# Substitutions in an antibody Fv designed against Gyc89Da

The target is soluble guanylate cyclase 89Da (Gyc89Da) from Drosophila melanogaster.

Target sequence: MYGMLYESVQHYVQEEYGVDIWRKVCHIIDCKHNSFKTHQIYPDKLMPDIAEALSACTGESFDFCMNFFGRCFVRFFSNFGYDKMIRSTGRYFCDFLQSIDNIHLIMRFTYPKMKSPSMQLTNMDDNGAVILYRSSRTGMSKYLIGQMTEVAREFYGLEIKAYVIESQNDISGGTAGPIKLTDGPLTVIVKYRLDFD

Starting Fv, with heavy chain (HC) and light chain (LC) each numbered sequentially: VH: EVQLVESGGGLVQPGGSLRLSCAASGFTFSKYWMHWLRQVPGKGPVWVSRIYSEGTSKTYADSVRGRFTISRDNANNTLFLQMNSLRADDTALYFCARIYKGTWYFDYWGQGTPVTVSS VL: EIVLTQSPVTLSVSPGERVTLSCRASQSVDSYLAWYQQKLGQGPRLLIYGASTRATDIPARFSGSGSETEFTLTISSLQSEDFAVYYCQQYDYWPYTFGQGTKLEIK

Predicted structure:
């Protein structure tokens, strides 16, 4: 993952839990980085490792920490102008959902090594939507739910409930132990239901 | 001046319920993480529960999980602890306390409200 | 969870004396240690945080020292209002834990 994602985590962990909690997290995971470089690639496993360490330091669940990190990234968008990009997709949250793959394509001009998921709006009604997600990464469901929930709230004033309704080749549910992310050849397929209100 | 005032303690039989309240003043209550702690006479305080400023994130000690519910009313500057299925070993003086943001030490405490669980 | 052991459990002293209270942690807590004073019928009052930093409006006669597993609270010249129970608390790792207390009583 690009350092931009880890910058967002560092920034909001320090803001919500304090600098001392962040230092403890880095000590637990033996992180050598004083700061993350926006355009540098870091190991994908670093995200769940940070979540596990934060869970140990604060007593928050692993799933809560992963969801929080997804929200952190959305809150961090203004530092990179992505808030303007999201607002340009249309008036409604479903316009954003249909534009996610195009947003990722645009981001590849700045981040050419980005491994973005495919995200397809497959169904839509007055009460919600269904997203078909495809990725090479496992264990990202709570992170993605955090992202979608925060975009809906911050950009559209919409409260949503997002949850997994089907999955293939993914790590099932929240775990008490470490979650291993892999960038192997397997395609993770997840179907998300988004309930509006 | 920061003040925290607990109320709602009393005598109750095992299996009973109580609702504790903590009235906060002298600070912006909605900006702070709030905690409940309890103390058996002659022993140190023991942490019970916390609630974050937004009110939706809550954490409990294992000994009270599923029996106690922390909540807050930011409009009225009040913290609550709903205690159900009370046991004799819940007998203690209950404090609300404020955490200093960015750390985990308690900079202000109330006077405490006594809870006695006895047949 | 991290256990804090305070010694002595009770200390009988006279006003004007210098007192030293000890707190030992079962594992390192770096400098993430706080000290509290509690008088009868009152909530705890924060004295020291970060092992050695006095909280706001705490008299200079209170000082803290130590790191890792061994910590001390020193009162350089005991005043009549200082007779109370003193607690240490670690805030390095969840859950937050307190020592059993040291009671300071008049001789």
């Amino acid at each position: 993952m690009y350092g931009m994602l880890y910058e967002s985590v560092q920034h909001y962990v320090q803001e919500e839990y304090g600098v001392d909690i962040w230092r403890k997290v880095c000590h637990i995971i033996d992180c050598k980085h004083n700061s993350f470089k926006t355009h540098q690639i870091y190991p994908d496993k670093l995200m769940p490792d940070i979540a596990e360490a934060l869970s140990a330091c604060t007593g928050e669940s692993f799933d809560f920490c992963m969801n929080f990190f997804g929200r952190c990234f959305v809150r961090f968008f203004s530092n990179f102008g992505y808030d303007k990009m999201i607002r340009s997709t249309g008036r409604y949250f479903c316009d954003f959902l249909q534009s996610i793959d195009n947003i990722h394509l645009i981001m590849r001009f700045t981040y050419p090594k980005m491994k973005s998921p495919s995200m397809q709006l497959t169904n839509m009604d007055d009460n919600g939507a269904v997203i078909l997600y495809r990725s090479s990464r496992t264990g990202m469901s709570k992170y993605l739910i955090g992202q979608m929930t925060e975009v809906a709230r911050e950009f559209y004033g919409l409260e949503i409930k997002a949850y997994v309704i089907e999955s293939q080749n993914d790590i099932s549910g929240g775990t008490a132990g470490p979650i291993k992310l892999t960038d192997g050849p397997l395609t993770v397929i997840v179907k998300y239901r988004l309930d509006f209100d | 001046e920061v003040q925290l005032v607990e109320s709602g303690g009393g005598l109750v039989q095992p299996g009973g319920s109580l609702r504790l309240s903590c009235a906060a003043s002298g600070f912006t209550f909605s900006k702070y993480w709030m905690h409940w702690l309890r103390q058996v006479p002659g022993k140190g305080p023991v942490w019970v529960s916390r609630i974050y400023s937004e009110g939706t994130s809550k954490t409990y000690a294992d000994s009270v999980r599923g029996r106690f519910t922390i909540s807050r009313d930011n409009a009225n500057n009040t913290l609550f602890l709903q205690m159900n299925s009370l046991r004799a070993d819940d007998t203690a003086l209950y404090f609300c306390a404020r955490i200093y943001k960015g750390t985990w030490y308690f900079d202000y405490w109330g006077q405490g409200t006594p809870v006695t669980v006895s047949s | 969870e991290i256990v804090l052991t305070q010694s002595p459990v009770t200390l009988s002293v006279s006003p004007g004396e210098r007192v030293t209270l000890s707190c030992r942690a079962s594992q390192s807590v770096d400098s993430y240690l706080a000290w509290y004073q509690q008088k009868l019928g009152q909530g705890p009052r924060l004295l020291i945080y970060g092992a050695s930093t006095r909280a706001t409006d705490i008299p200079a006669r209170f000082s803290g020292s130590g790191s890792e597993t061994e910590f001390t609270l020193t009162i350089s010249s005991l005043q009549s209002e200082d007779f109370a129970v003193y607690y240490c608390q670690q805030y390095d790792y969840w859950p937050y834990t307190f020592g059993q207390g040291t009671k300071l009583e008049i001789k």

All structures and outcomes here come from comparing computed models of the complex, and none is measured.

## 1. HC Thr59 to Asp, LC Tyr32 to His, LC Trp94 to Val

This variant adds an acid to CDR-H2 and shrinks aromatic side chains in CDR-L1 and CDR-L3. The starting Fv has no reliable placement on the target, so the old residues have no assignable contacts.

The variant fares just as poorly in silico and is dropped. Its placement is also too uncertain to interpret.

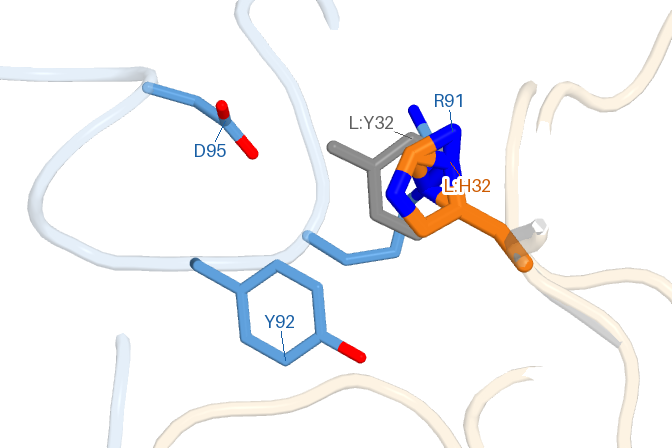
LC Tyr32 (gray) to His (orange), with the old binder laid onto the new pose and target Arg91, Tyr92 and Asp95 in blue. In every panel, a dashed line is a polar contact in that particular model; the description keeps to bonds found in a majority of the models.

## 2. HC Lys58 to Thr, Ile99 to Val, Thr103 to Ser

CDR-H2 loses a positive charge, and two CDR-H3 residues each lose a methyl group. None has a known partner.

Predicted binding is no better, and the starting design stays. Trimming these side chains yields no settled binding mode.

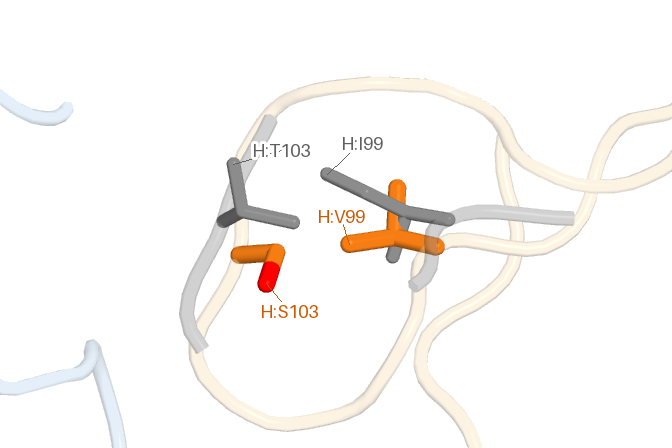
HC Thr103 to Ser and Ile99 to Val, with no target residue near enough to draw.

## 3. HC Arg50 to Ser, LC Tyr32 to Gln

A long cation in CDR-H2 and a ring in CDR-L1, neither with defined contacts, give way to smaller, neutral polar groups.

The computed result is equally poor, with the docking still unresolved. Neither substitution is kept.

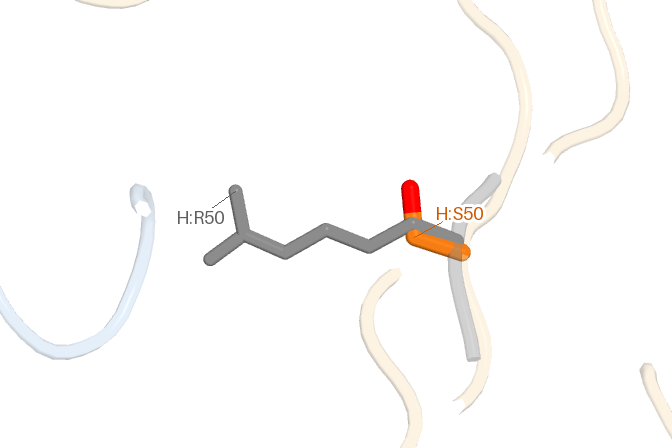
HC Arg50 to Ser, with the old binder laid onto the new pose and no target residue in range.

## 4. HC Glu54 to Asp, Ile99 to Val, Thr103 to Ser; LC Gly50 to Lys

The two CDR-H3 trims return, alongside a shorter acid in CDR-H2 and a lysine where CDR-L2 has no side chain. The old contacts are again unknown.

In silico this is essentially a tie with the poor starting design, yet it becomes the running best and all four substitutions carry forward. There is still no trustworthy interface to read.

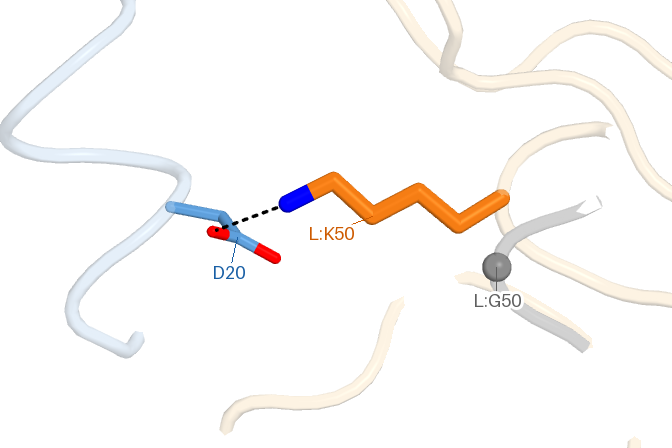
LC Gly50 to Lys, with target Asp20.

## 5. HC Lys101 to His

This CDR-H3 lysine, without an established partner, exchanges its flexible, charged chain for a shorter, mostly neutral ring.

Predicted binding hardly moves, and the lysine stays. With neither complex reliably placed, that says little about what the position prefers.

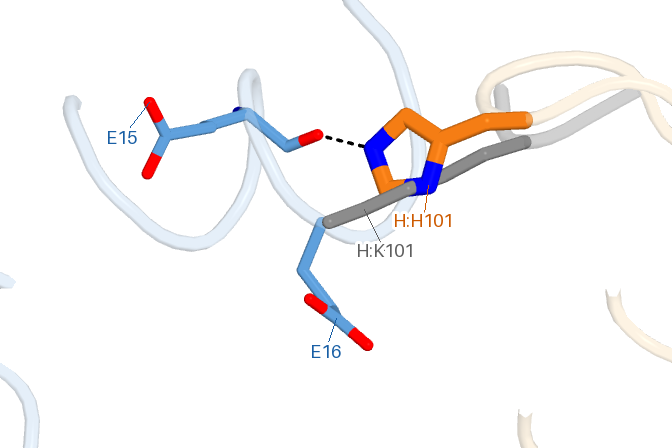
HC Lys101 to His, with target Glu15 and Glu16.

## 6. HC Lys31 to Ser, Ser57 to Arg

One positive charge leaves CDR-H1 and another enters CDR-H2. Neither old residue can be assigned a contact.

The variant outperforms the running best by a wide margin in silico and replaces it. The Fv now has a defined pose, in which HC Arg57 forms a salt bridge with target Glu60, a loop residue, and lies against target Phe64 in the adjoining helix. HC Ser31 makes no consistent contact. Arginine is the likelier cause, since its flat, charged guanidinium suits an acid beside an aromatic ring, but this variant cannot separate the two substitutions.

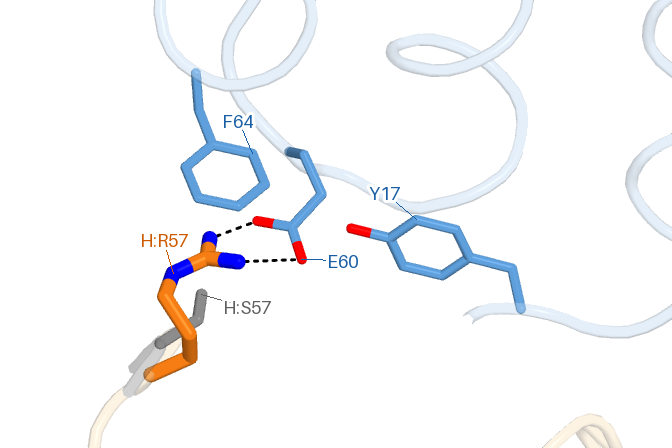
HC Ser57 to Arg, with target Tyr17, Glu60 and Phe64.

## 7. HC Arg57 to Lys

The arginine touching target Glu60 and Phe64 becomes a lysine, with the same charge on a different end group.

Predicted binding is far weaker, and the defined pose is lost. Charge alone appears insufficient: lysine, like the original serine, lacks the planar group that can donate several hydrogen bonds while resting against a ring. HC Arg57 is retained.

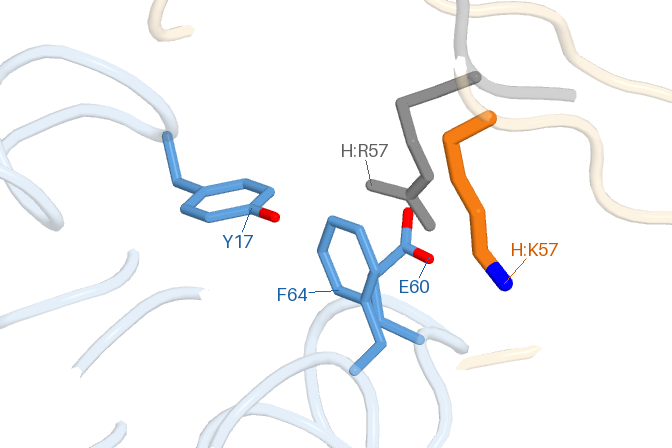
HC Arg57 to Lys, with target Tyr17, Glu60 and Phe64.

## 8. HC Thr56 to Lys, Thr59 to Asn; LC Tyr93 to Phe

In CDR-H2, HC Thr56 has no regular partner and HC Thr59 only grazes target Gly59 and Glu60. LC Tyr93, in CDR-L3, rests on target Ile28.

This combination outperforms in silico and becomes the running best. HC Asn59 hydrogen bonds to target Glu60, while LC Phe93 keeps target Ile28 and also reaches target Ala56. HC Lys56 finds no steady partner. The amide may reach the acid more easily, and phenylalanine may better suit the nonpolar helical patch, but their contributions are not isolated.

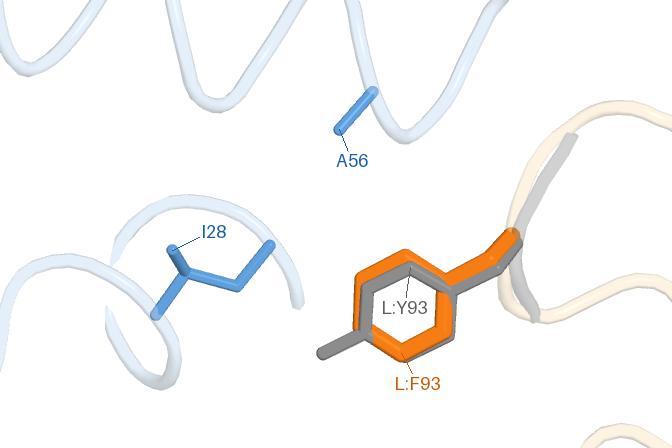
LC Tyr93 to Phe, with target Ile28 and Ala56.

## 9. HC Ser31 to Lys, Lys58 to Ile, Val99 to Thr, Ser103 to His; LC Gln89 to Leu

These substitutions span all three HC loops and CDR-L3. None of the outgoing residues consistently touches the target.

Predicted binding is slightly stronger, so all five carry forward. The new residues make no lasting target contacts either, which leaves the small gain unexplained.

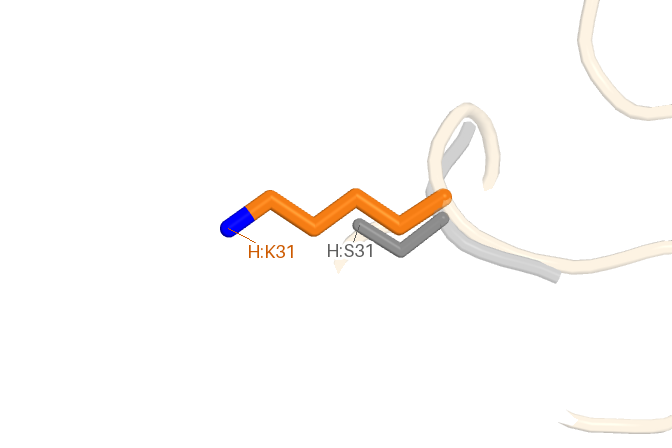
HC Ser31 to Lys, with no target residue close enough to show.

## 10. HC Lys31 to Ser

The restored CDR-H1 lysine, which has no stable target contact, now changes to serine on its own.

The two designs are about level in silico, and lysine remains. Serine finds no partner. Elsewhere, HC Arg57 packs against target Glu60, LC Asp30 hydrogen bonds to target His27, and LC Lys50 approaches the like-charged target Arg23, with little net effect. This indifference at HC position 31 supports HC Arg57 as the source of the gain in variant 6.

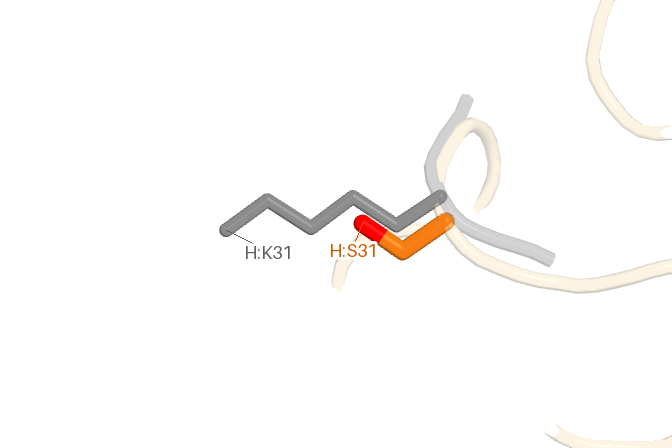
HC Lys31 to Ser, with no target residue in drawing range.

## 11. HC Asp54 to Ser

This substitution removes a CDR-H2 negative charge that makes no persistent contact with the target.

Predicted binding is essentially unchanged, and the running best stands. Serine does not engage the target either, although LC Lys50 again nears target Arg23. The charge at HC position 54 seems dispensable.

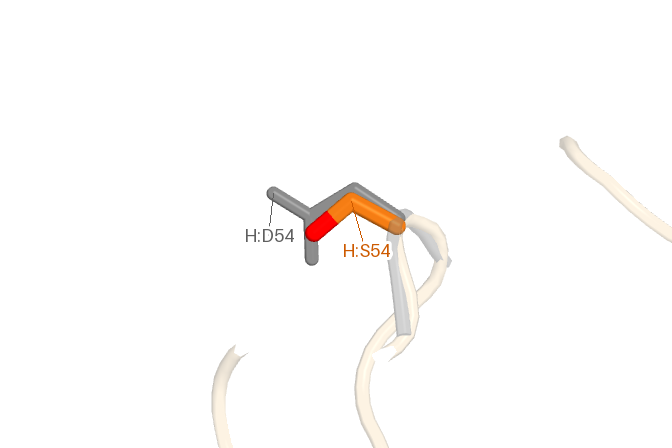
HC Asp54 to Ser, with no target residue near enough to include.

## 12. HC Trp104 to Thr

The CDR-H3 tryptophan lies against target Tyr17, Ile21 and Thr58 and hydrogen bonds to the backbone of that tyrosine. Its replacement is small and polar.

The variant underperforms badly in silico and is discarded. HC Thr104 hydrogen bonds to target Lys24, HC Tyr52 gains contacts with target Glu16 and Tyr17, and HC Arg57 packs against target Glu60. However, HC Lys101 comes off target Glu16, and target Asp20 loses both its packing with LC Tyr32 and its salt bridge with LC Lys50. The indole probably fills the space between two target helices and steadies the neighbouring loops, a job that new polar contacts cannot do.

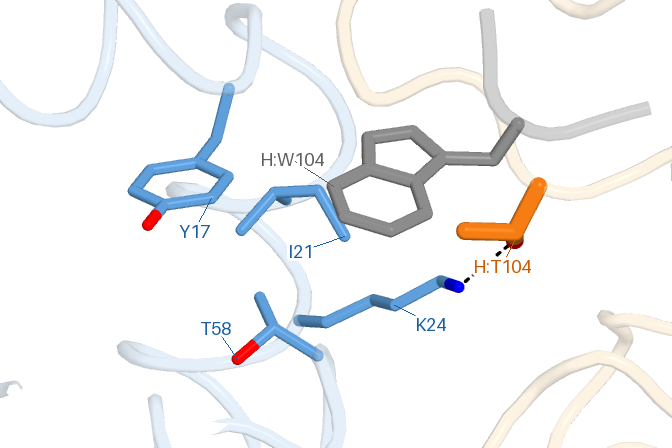
HC Trp104 to Thr, with target Tyr17, Ile21, Lys24 and Thr58.

## 13. HC Ile58 to Thr

This isoleucine sits between HC Arg57 and Asn59 but has no regular target contact itself. Threonine keeps the branching and adds a hydroxyl.

There is little difference in predicted binding, so isoleucine stays. Threonine also lacks a partner, and LC Lys50 once more lies near target Arg23. The side chain at HC position 58 probably points away from the site its neighbours engage.

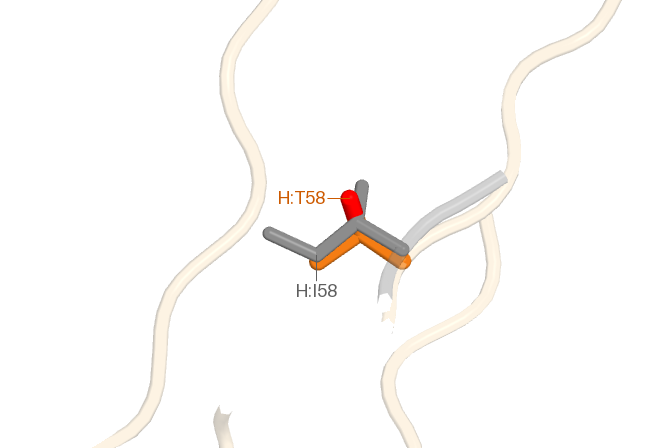
HC Ile58 to Thr, with no target residue close enough to draw.

## 14. LC Leu89 to Phe

At the base of CDR-L3, a leucine without sustained target contact becomes a larger aromatic residue.

Predicted binding is stronger, making this the running best. Phenylalanine does not engage the target, and the only new proximity, LC Lys50 to target Arg23, should if anything be repulsive. The contacts therefore do not explain the gain. This position usually lies where the two variable domains meet, so better internal packing is one possibility.

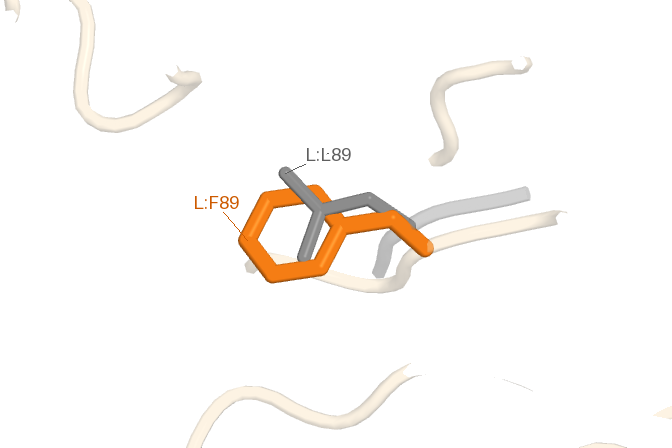
LC Leu89 to Phe, with no target residue within range.

## 15. HC Tyr52 to Ile

This CDR-H2 tyrosine leans on target Tyr17 and hydrogen bonds to target Glu60. Isoleucine offers a branched hydrocarbon instead.

The variant falls far behind the running best in silico, and tyrosine is kept. HC Ile52 merely brushes target Glu16. Packing gained by LC Phe93 on target Ala56 and by LC Tyr96 on target Cys57 does not compensate. Tyrosine likely suits this spot because it supplies both a ring and a hydroxyl, linking two parts of the site.

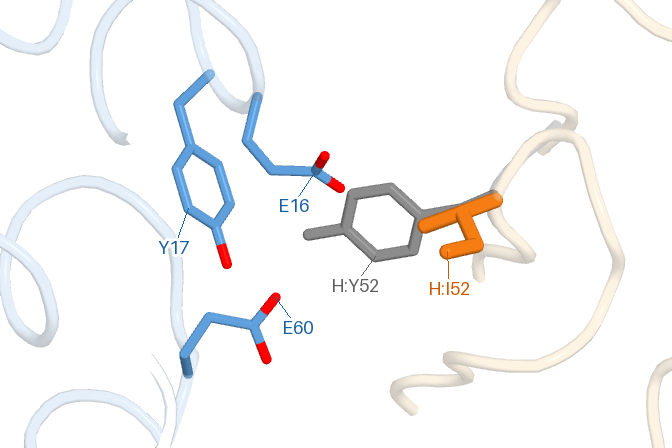
HC Tyr52 to Ile, with target Glu16, Tyr17 and Glu60.

## 16. HC Arg50 to Thr, Lys101 to Arg; LC Tyr32 to Glu

HC Arg50 forms a salt bridge with target Glu60 and hydrogen bonds to the backbone of target Thr58. HC Lys101 hydrogen bonds to the backbone of target Glu15 and lies along target Glu16. LC Tyr32 covers target Asp20 and Lys24.

Predicted binding is much weaker, no reliable pose survives, and the variant is dropped. Threonine cannot reproduce the salt bridge, glutamate may be repelled by target Asp20, and arginine may fit differently from lysine. Any of the three could contribute.

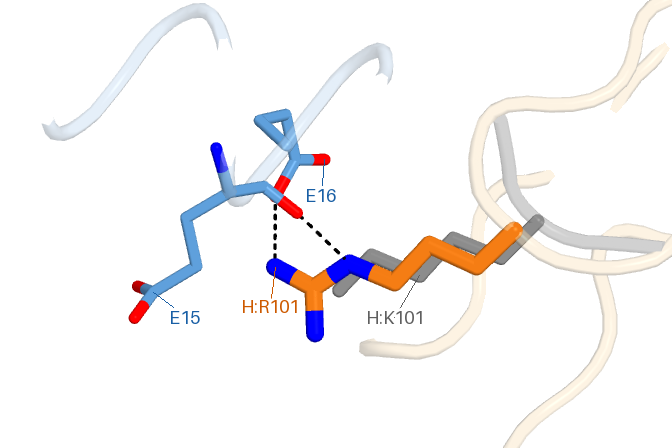
HC Lys101 to Arg, with target Glu15 and Glu16.

## The final design and what the predictions favor

Variant 14 is the overall best, far outperforming the start in silico with a confidently modelled interface. It differs from the start by HC Asp54, Lys56, Arg57, Ile58, Asn59, Thr99 and His103, and by LC Lys50, Phe89 and Phe93.

Final sequence: VH: EVQLVESGGGLVQPGGSLRLSCAASGFTFSKYWMHWLRQVPGKGPVWVSRIYSDGKRINYADSVRGRFTISRDNANNTLFLQMNSLRADDTALYFCARTYKGHWYFDYWGQGTPVTVSS VL: EIVLTQSPVTLSVSPGERVTLSCRASQSVDSYLAWYQQKLGQGPRLLIYKASTRATDIPARFSGSGSETEFTLTISSLQSEDFAVYYCFQYDFWPYTFGQGTKLEIK

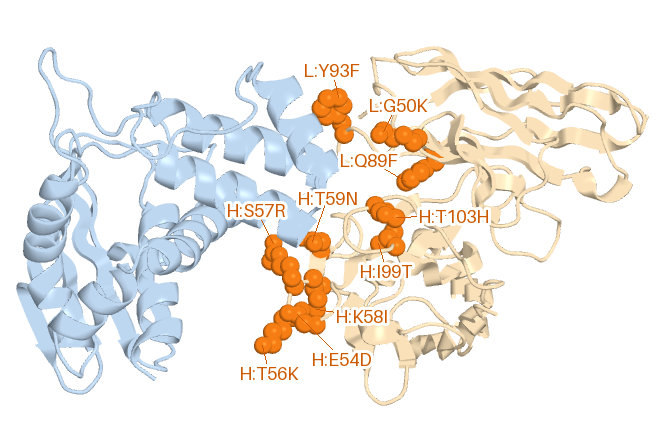
The final complex, with the target pale blue, the binder pale orange and side chains that differ from the start as orange spheres.

The predictions favor surrounding target Glu60 with cations and hydrogen bond donors from HC Arg50, Tyr52, Arg57 and Asn59. Around target Tyr17 they favor large aromatics, namely HC Trp33, Tyr52 and Trp104, with HC Lys101 meeting target Glu15 and Glu16 alongside. The evidence is firmest for HC Arg57, Tyr52 and Trp104, each tested alone.

In the modelled complex, LC Tyr32 and Lys50 meet target Asp20, LC Tyr91 hydrogen bonds to target Lys24, and LC Phe93 covers target Ile28. LC Trp94 and Tyr96 hold the target stretch from Ala56 to Gly59. Away from direct contact, phenylalanine is favored over leucine at LC position 89, while HC positions 31, 54 and 58 tolerate the alternatives tried.

The predictions argue against lysine at HC position 57, isoleucine at HC position 52 and threonine at HC position 104, and against combining HC Thr50, HC Arg101 and LC Glu32. At the centre of this site they favor side chains that pack and make polar bonds at once, as arginine, tyrosine and tryptophan do.